The starting design is a helical minibinder of 91 residues that lays its first and third helices against a response regulatory domain-containing protein from Pseudomonas.

Target: MASKLIACPERSRNNRPPFCSTDEVFPMAEDDLHILVVEDHPFQLIATQYLLESYGFTRLTTTDSAKGAVQQMLEADQPFDILLCDQCLPDLKGLDLVRFASQRGLIRQAIILSSLTTSELDELEKTAISHALPLLGYLIKPLKQSEFRDLLTSAKL

Starting design: SPGEAELFEGVASIVIRLTEDDDEEEFLAFIDELAKIGNEALLPVLRKLLKALRKMYPDDEDVQERADELEEKLDDAEKKIKKAKKKKKKQ

Predicted complex (target, then binder):
């Protein structure tokens, strides 16, 4: 039994819970998400971009380094909705970039896209949980539509 | 579309494997095979991959020459697609 959104315990205090009511503004459709893609290998960056486009995502910003990602984050008028980041960047680990961006309100959620082994992914998950990072999850390269959309759906639940 | 997503997922899988091997000749051969398919959706991605390949091996004359040949194949594939579209419209 999911510990269901009794998270709206305020609804028991009145008929109109402030943040669990039907009056809440719903998030943008998934296809309108602003996604920052960080991948240092130019072929893999190109492939990931075209995959996302084939899934229907058109608001894509791509960069090949953590430094470039920070620049894009600081230039943006709004936080990126999704940081999709390789873990093994030459200038910074992807999870460290997630931490940096999260601490400064530059991103809303993150996904690590990785070719790492299962044991390495387990360690990343422990670190993300222990620091309360906004990490939706880890995906194994190559990006696959069903896995990507499943993570996005879990964020909206 | 689902068919394009599956195609691109297959392409991305091979790209990842090829980048692990760091073998530019296999990557050129892969681009060549994809160009023969003649899928319109692949043409822009193949041109970008070829452009990135040139930048990764700027001083390798054999790579640049092979890339020139592949650019011509992509141009020819694009012309074939345009001709097929004109015929279809006319009918």
């Amino acid at each position: 039994m999911a510990s269901k959104l009794i998270a709206c315990p305020e609804r028991s205090r009145n008929n109109r819970p402030p943040f669990c009511s039907t009056d809440e503004v719903f998030p943008m459709a998934e296809d309108d998400l602003h996604i920052l893609v960080v991948e240092d290998h130019p072929f893999q960056l190109i492939a990931t971009q075209y995959l996302l486009e084939s899934y229907g995502f058109t608001r894509l910003t791509t960069t090949d380094s953590a430094k470039g990602a920070v620049q894009q984050m600081l230039e943006a008028d709004q936080p990126f909705d999704i940081l999709l980041c390789d873990q093994c960047l030459p200038d910074l680990k992807g999870l460290d970039l997630v931490r940096f961006a999260s601490q400064r309100g530059l991103i809303r959620q993150a996904i690590i896209l990785s070719s790492l082994t299962t044991s390495e992914l387990d360690e990343l998950e422990k670190t993300a949980i222990s620091h309360a990072l906004p990490l939706l999850g880890y995906l194994i390269k190559p990006l696959k539509q069903s896995e990507f959309r499943d993570l996005l759906t879990s964020a909206k639940l | 579309s689902p068919g394009e997503a599956e195609l691109f997922e297959g392409v991305a899988s091979i790209v990842i494997r090829l980048t692990e091997d760091d073998d530019e000749e296999e990557f050129l051969a892969f681009i060549d095979e994809l160009a023969k398919i003649g899928n319109e959706a692949l043409l822009p991605v193949l041109r970008k991959l070829l452009k990135a390949l040139r930048k990764m091996y700027p001083d390798d004359e054999d790579v640049q020459e092979r890339a020139d040949e592949l650019e011509e194949k992509l141009d020819d594939a694009e012309k074939k697609i345009k001709k097929a579209k004109k015929k279809k419209k006319k009918q």

The structures here are modeled, so every effect on binding is a prediction rather than a measurement.

The binder surrounds target Phe43 with Val15, Thr19, Phe27, Leu49, Ala52, Leu53 and Met56. Farther along the same target helix, Tyr50 meets binder Phe8, Pro44, Val45 and Lys48. The binder's first helix also reaches the target loop around Pro142. Each design is made from the best so far, called the parent.

The first design carries F8N+F27L+L53W+M56L. In the parent, Phe8 rests on target Tyr50, Leu51 and Ser54, while the other three residues touch target Phe43. This binder is predicted to underperform the parent by a wide margin. It has no reliable pose, so the cause is uncertain, though both aromatic patches may be disturbed.

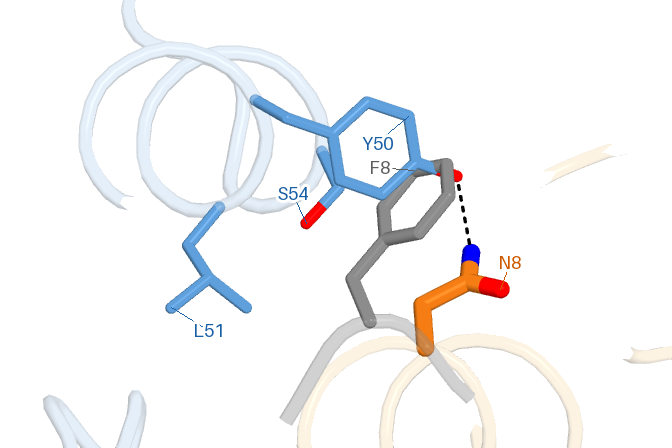
F8N is shown with the old side chain in gray, the new one in orange, and target Tyr50, Leu51 and Ser54 in blue. Only one of the repeated predictions is pictured each time, with dashes for its possible hydrogen bonds; only those that persist from model to model count as bonds in the text.

E9M replaces a glutamate that touches target Leu51 and Lys144 and hydrogen-bonds to Tyr55 and the backbone of Gln145. The variant's affinity is estimated to be lower than the parent's. Methionine keeps the packing and adds target Pro142, but apparently this does not repay the lost hydrogen bonds.

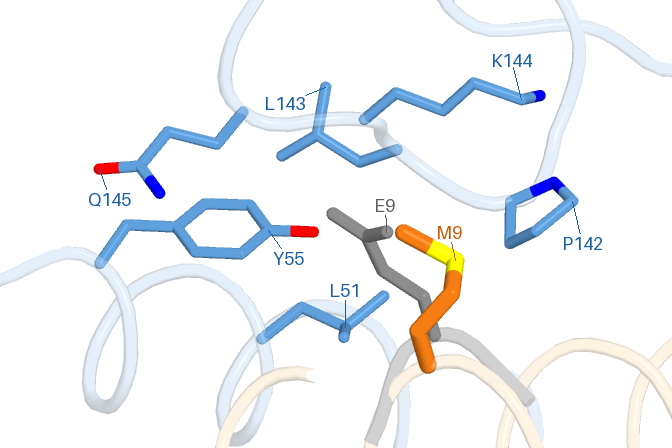
E9M is shown with target Leu51, Tyr55 and Pro142 through Gln145.

F8R+F27L+K48R+L53V alters Phe8, two residues on target Phe43, and Lys48, which lies across target Ile46 and Tyr50. The binder with these mutations is expected to underperform the parent. Arg48 forms a salt bridge with target Glu53 but leaves Tyr50, and binder Arg8 does not touch target Leu51. Lost nonpolar packing may outweigh the new charge pair.

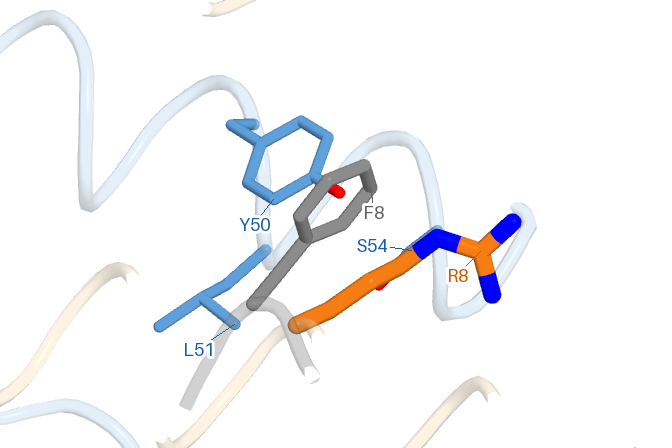
F8R is shown with target Tyr50, Leu51 and Ser54.

The binder is next changed by T19S+F27R+V45L+L53N. Its Thr19 hydrogen-bonds to target Gln44 and joins binder Phe27 and Leu53 on target Phe43, while Val45 touches target Tyr50. The predicted result is a large impairment of binding. Ser19 keeps the hydrogen bond but leaves the ring of target Phe43, which now meets arginine and asparagine, probably poor partners for so nonpolar a group.

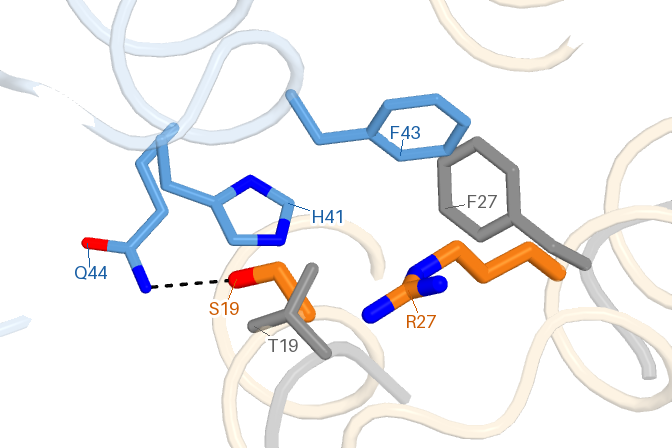
T19S and F27R are shown with target His41, Phe43 and Gln44.

F8R+I16V+M56E+R66K changes Phe8 on target Tyr50, Ile16 on target Gln44, Lys141 and Pro142, and Met56 on target His41, Pro42 and Phe43. Binder Arg66 has no lasting contact. Carrying these mutations, the design is predicted to be a much weaker binder than the parent. The pose shifts, and none of the new residues holds the target steadily. Placing charges on two nonpolar patches is a plausible cause.

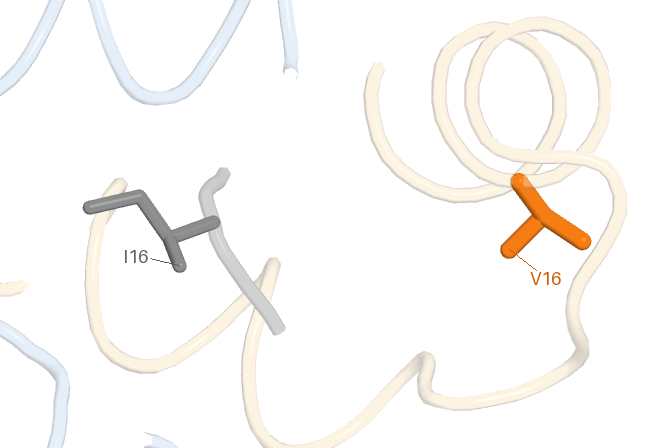
I16V is shown with the parent laid onto the new pose and no target residue near enough to draw.

V45A trims a valine that sits against target Tyr50. Following this mutation, the binder is computed to bind far more weakly. No dependable pose emerges, but the result suggests that valine's branched side chain is an important support for the tyrosine ring.

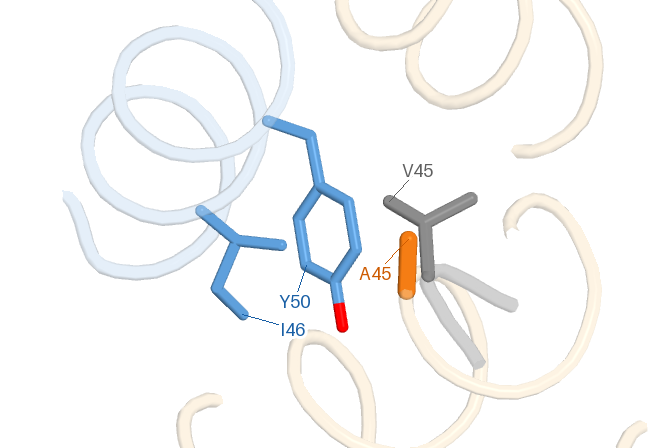
V45A is overlaid on the parent's pose beside target Ile46 and Tyr50.

F8Y+E9Q+V45D+M56F alters two partners of target Tyr50, the glutamate bonded to target Tyr55, and the methionine on target Phe43. When assessed, this binder falls far short of the parent in predicted binding. Its placement is uncertain. Burying aspartate against an aromatic ring could be costly, though any of the mutations may contribute.

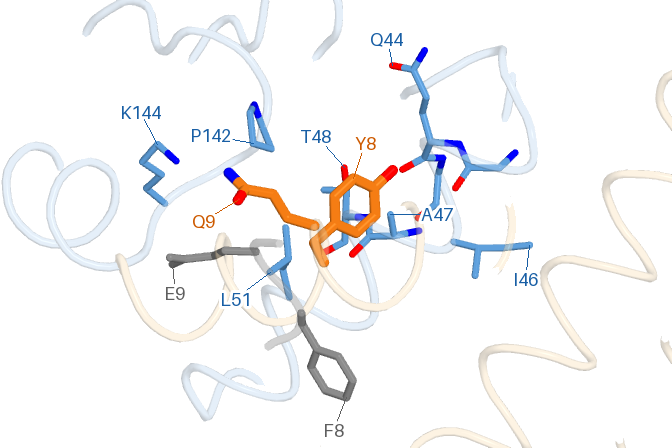
E9Q and F8Y are overlaid on the parent's pose with target Phe43 through Thr48, Leu51, Pro142 and Lys144.

In A12I+V45F+K48R+L74I, the original Ala12 only grazes target Ala47, Leu51 and Pro142. Binder Val45 and Lys48 touch target Tyr50, and binder Leu74 makes no stable contact. The variant's estimated affinity is below the parent's. Ile12 settles on target Ala47 and Leu51, Phe45 adds target Ile46 and Ala47, and Arg48 hydrogen-bonds to target Gln49. However, Phe8 loses target Leu51 and Met56 loses target His41, so the added bulk may unsettle the fit elsewhere.

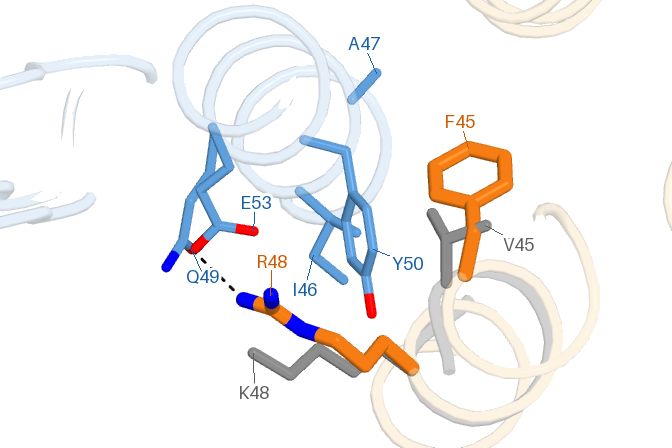
K48R and V45F are shown with target Ile46, Ala47, Gln49, Tyr50 and Glu53.

I16V alone shortens the side chain touching target Gln44, Lys141 and Pro142. The binder with I16V is predicted to outbind the parent by a wide margin, and it becomes the new parent. Val16 keeps the two loop contacts and releases target Gln44. Binder Asp22 gains a hydrogen bond to target His41, while Thr19 comes off target Phe43. The smaller residue may let the first helix seat better, a benefit evidently masked in the earlier combination.

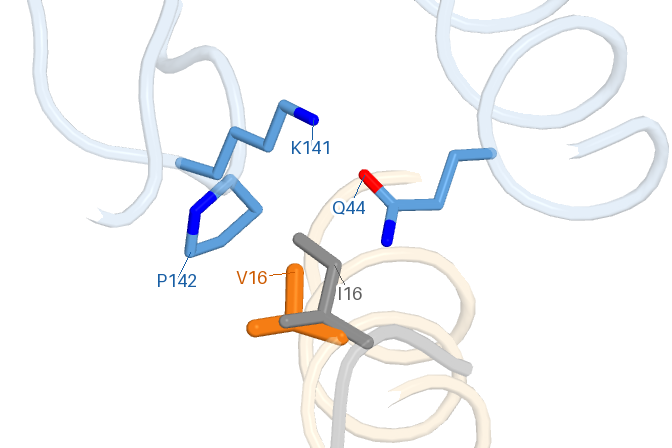
I16V is shown with target Gln44, Lys141 and Pro142.

The binder is then changed by A41L, at a third-helix position without steady target contact. The computed result is essentially no net effect on binding. Leucine does not engage the target either, and the parent is retained.

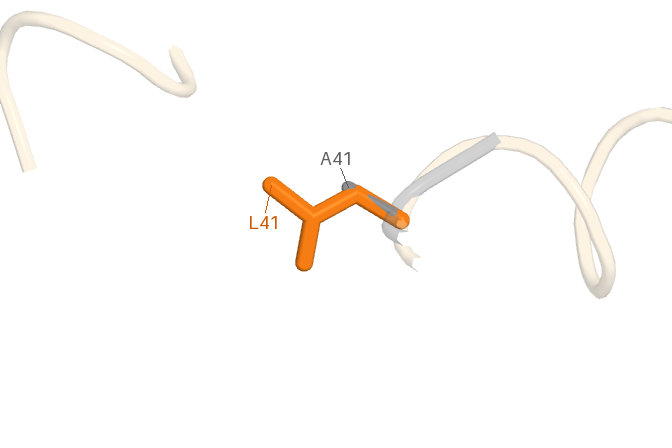
A41L is shown with no target residue near enough to draw.

G3S+P44K+K48R+E65R changes Pro44 and Lys48, both on target Tyr50, along with two residues outside the interface. Carrying this set, the design is expected to be a far weaker binder than the parent. There is no trustworthy pose to explain why, although disruption around target Tyr50 is a reasonable suspicion.

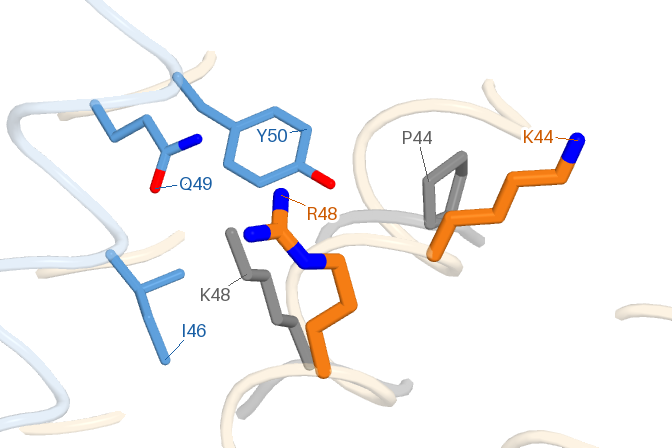
K48R and P44K are overlaid on the parent's pose with target Ile46, Gln49 and Tyr50.

L49M replaces a leucine lying against target Phe43 and Ile46. Following this mutation, modeled binding is about as strong as before, and the parent stays. Methionine keeps both contacts, while binder Phe30 joins target Phe43 and binder Ala52 leaves it. The site seems to accept either nonpolar side chain.

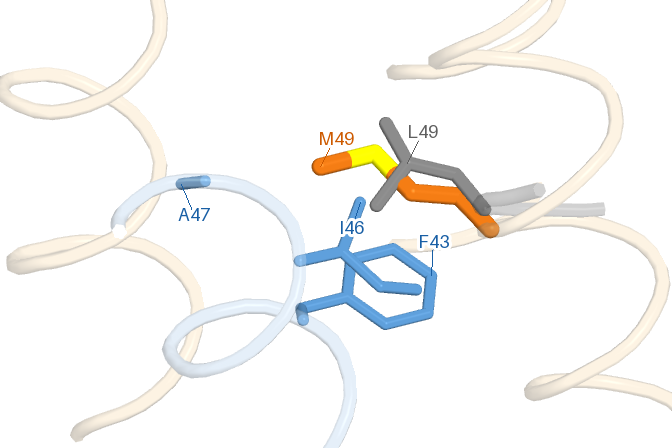
L49M is shown with target Phe43, Ile46 and Ala47.

The next design carries A12G+S13T+T19S+A29K. In the current parent, Ala12 rests on target Leu51, Ser13 brushes target Pro142, Thr19 meets target His41 and Gln44, and Ala29 has no steady contact. This binder is predicted to underperform the parent severely. Thr13 sits against target Pro142 and Ser19 keeps its hydrogen bond, but Gly12 scarcely reaches the target. Binder Ala5, Phe8 and Val15 also lose contacts, perhaps because glycine loosens their helix.

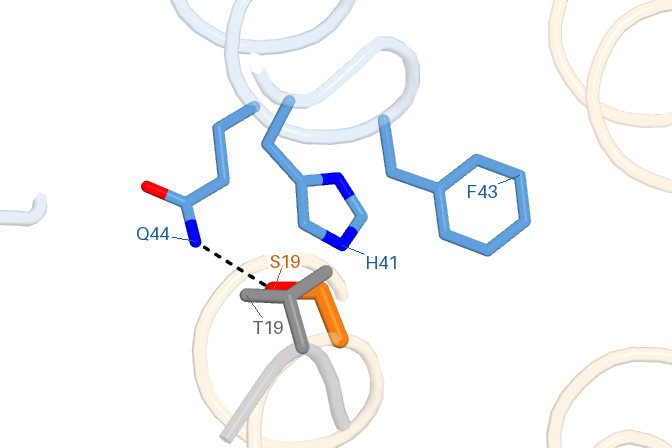
T19S is shown with target His41, Phe43 and Gln44.

E9A+A12Y+A41L+K89G replaces the glutamate bonded to target Tyr55 and Gln145, the alanine on target Leu51, and two residues outside the interface. The variant's affinity is estimated to be higher than the parent's, and all four mutations are carried forward. Ala9 only brushes target Leu51. Tyr12 spreads across target Ala47, Thr48, Leu51, Pro142 and Leu143, and hydrogen-bonds to the Leu143 backbone. Filling this space between helix and loop probably outweighs the loss of the glutamate's bonds, although no design isolates A12Y.

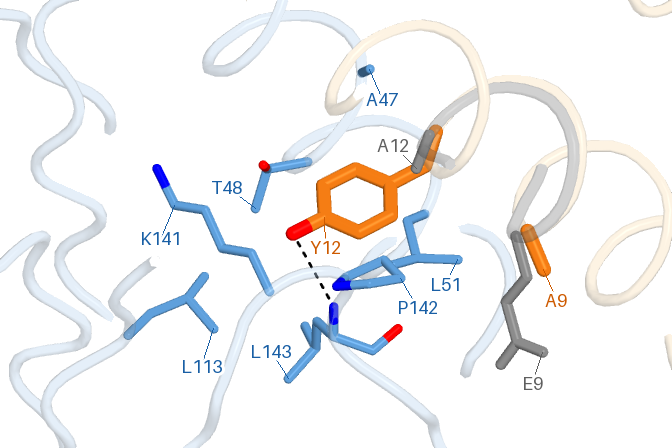
A12Y and E9A are shown with target Ala47, Thr48, Leu51, Leu113 and Lys141 through Leu143.

S1N+A9G+Y12I+L53V changes that tyrosine, the light contacts of Ser1 and Ala9 with target Ser54 and Leu51, and binder Leu53 on target Phe43. The binder with these mutations is predicted to fall far below the parent. Its pose is unresolved, but isoleucine lacks tyrosine's reach and hydroxyl, and glycine may weaken the helix.

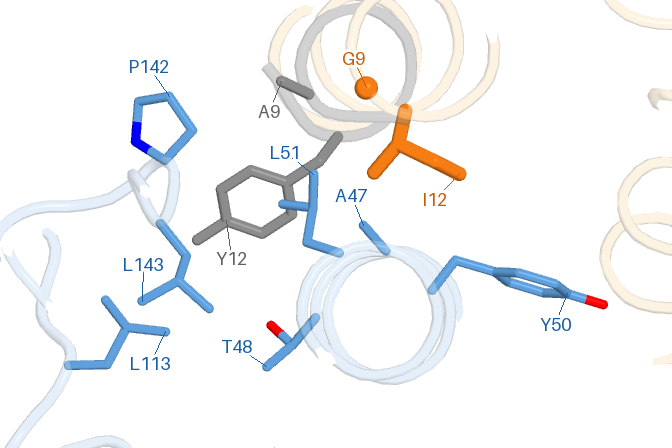
Y12I and A9G are overlaid on the parent's pose with target residues including Ala47, Thr48, Leu51, Pro142 and Leu143.

The binder is changed by F27M, which replaces a ring touching target Phe43. The prediction is little net change in binding, so the parent is kept. Methionine preserves the contact, suggesting that a nonpolar side chain here need not be aromatic.

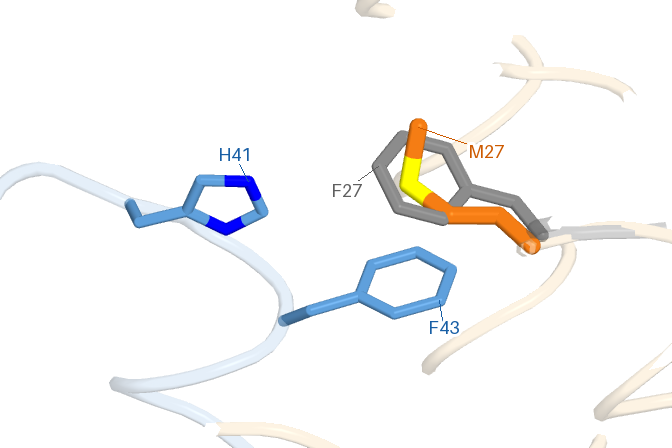
F27M is shown with target His41 and Phe43.

The best design overall carries E9A+A12Y+I16V+A41L+K89G. Its interface is modeled with confidence, and it is predicted to bind far better than the starting design.

Final design: SPGEAELFAGVYSIVVRLTEDDDEEEFLAFIDELAKIGNELLLPVLRKLLKALRKMYPDDEDVQERADELEEKLDDAEKKIKKAKKKKGKQ

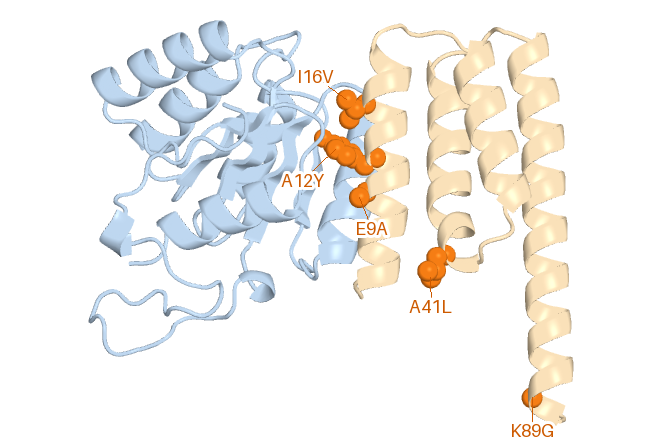
The final complex is shown with the target in pale blue, the binder in pale orange, and side chains that differ from the start as orange spheres.

The predictions favor a binder that covers the target's Phe43 and Tyr50 with nonpolar surface. Around the first ring, this means binder Val15, Ala52, Leu53 and Met56, with phenylalanine or methionine at 27 and leucine or methionine at 49. Around the second, it means binder Phe8, Pro44, Lys48 and Val45, with the clearest evidence for the valine.

Along the binder's first helix, they favor valine over isoleucine at 16 and, less certainly, a tyrosine at 12 that reaches the backbone of target Leu143. With that tyrosine present, alanine can serve at 9. Binder Thr19 and Asp22 supply hydrogen bonds to target Gln44 and His41.

The predictions disfavor shrinking binder Val45 to alanine and giving up the hydrogen bonds of Glu9 without compensation. On the evidence of combined mutations only, they also disfavor new polar or charged side chains against the two target rings, and new glycines in the first helix.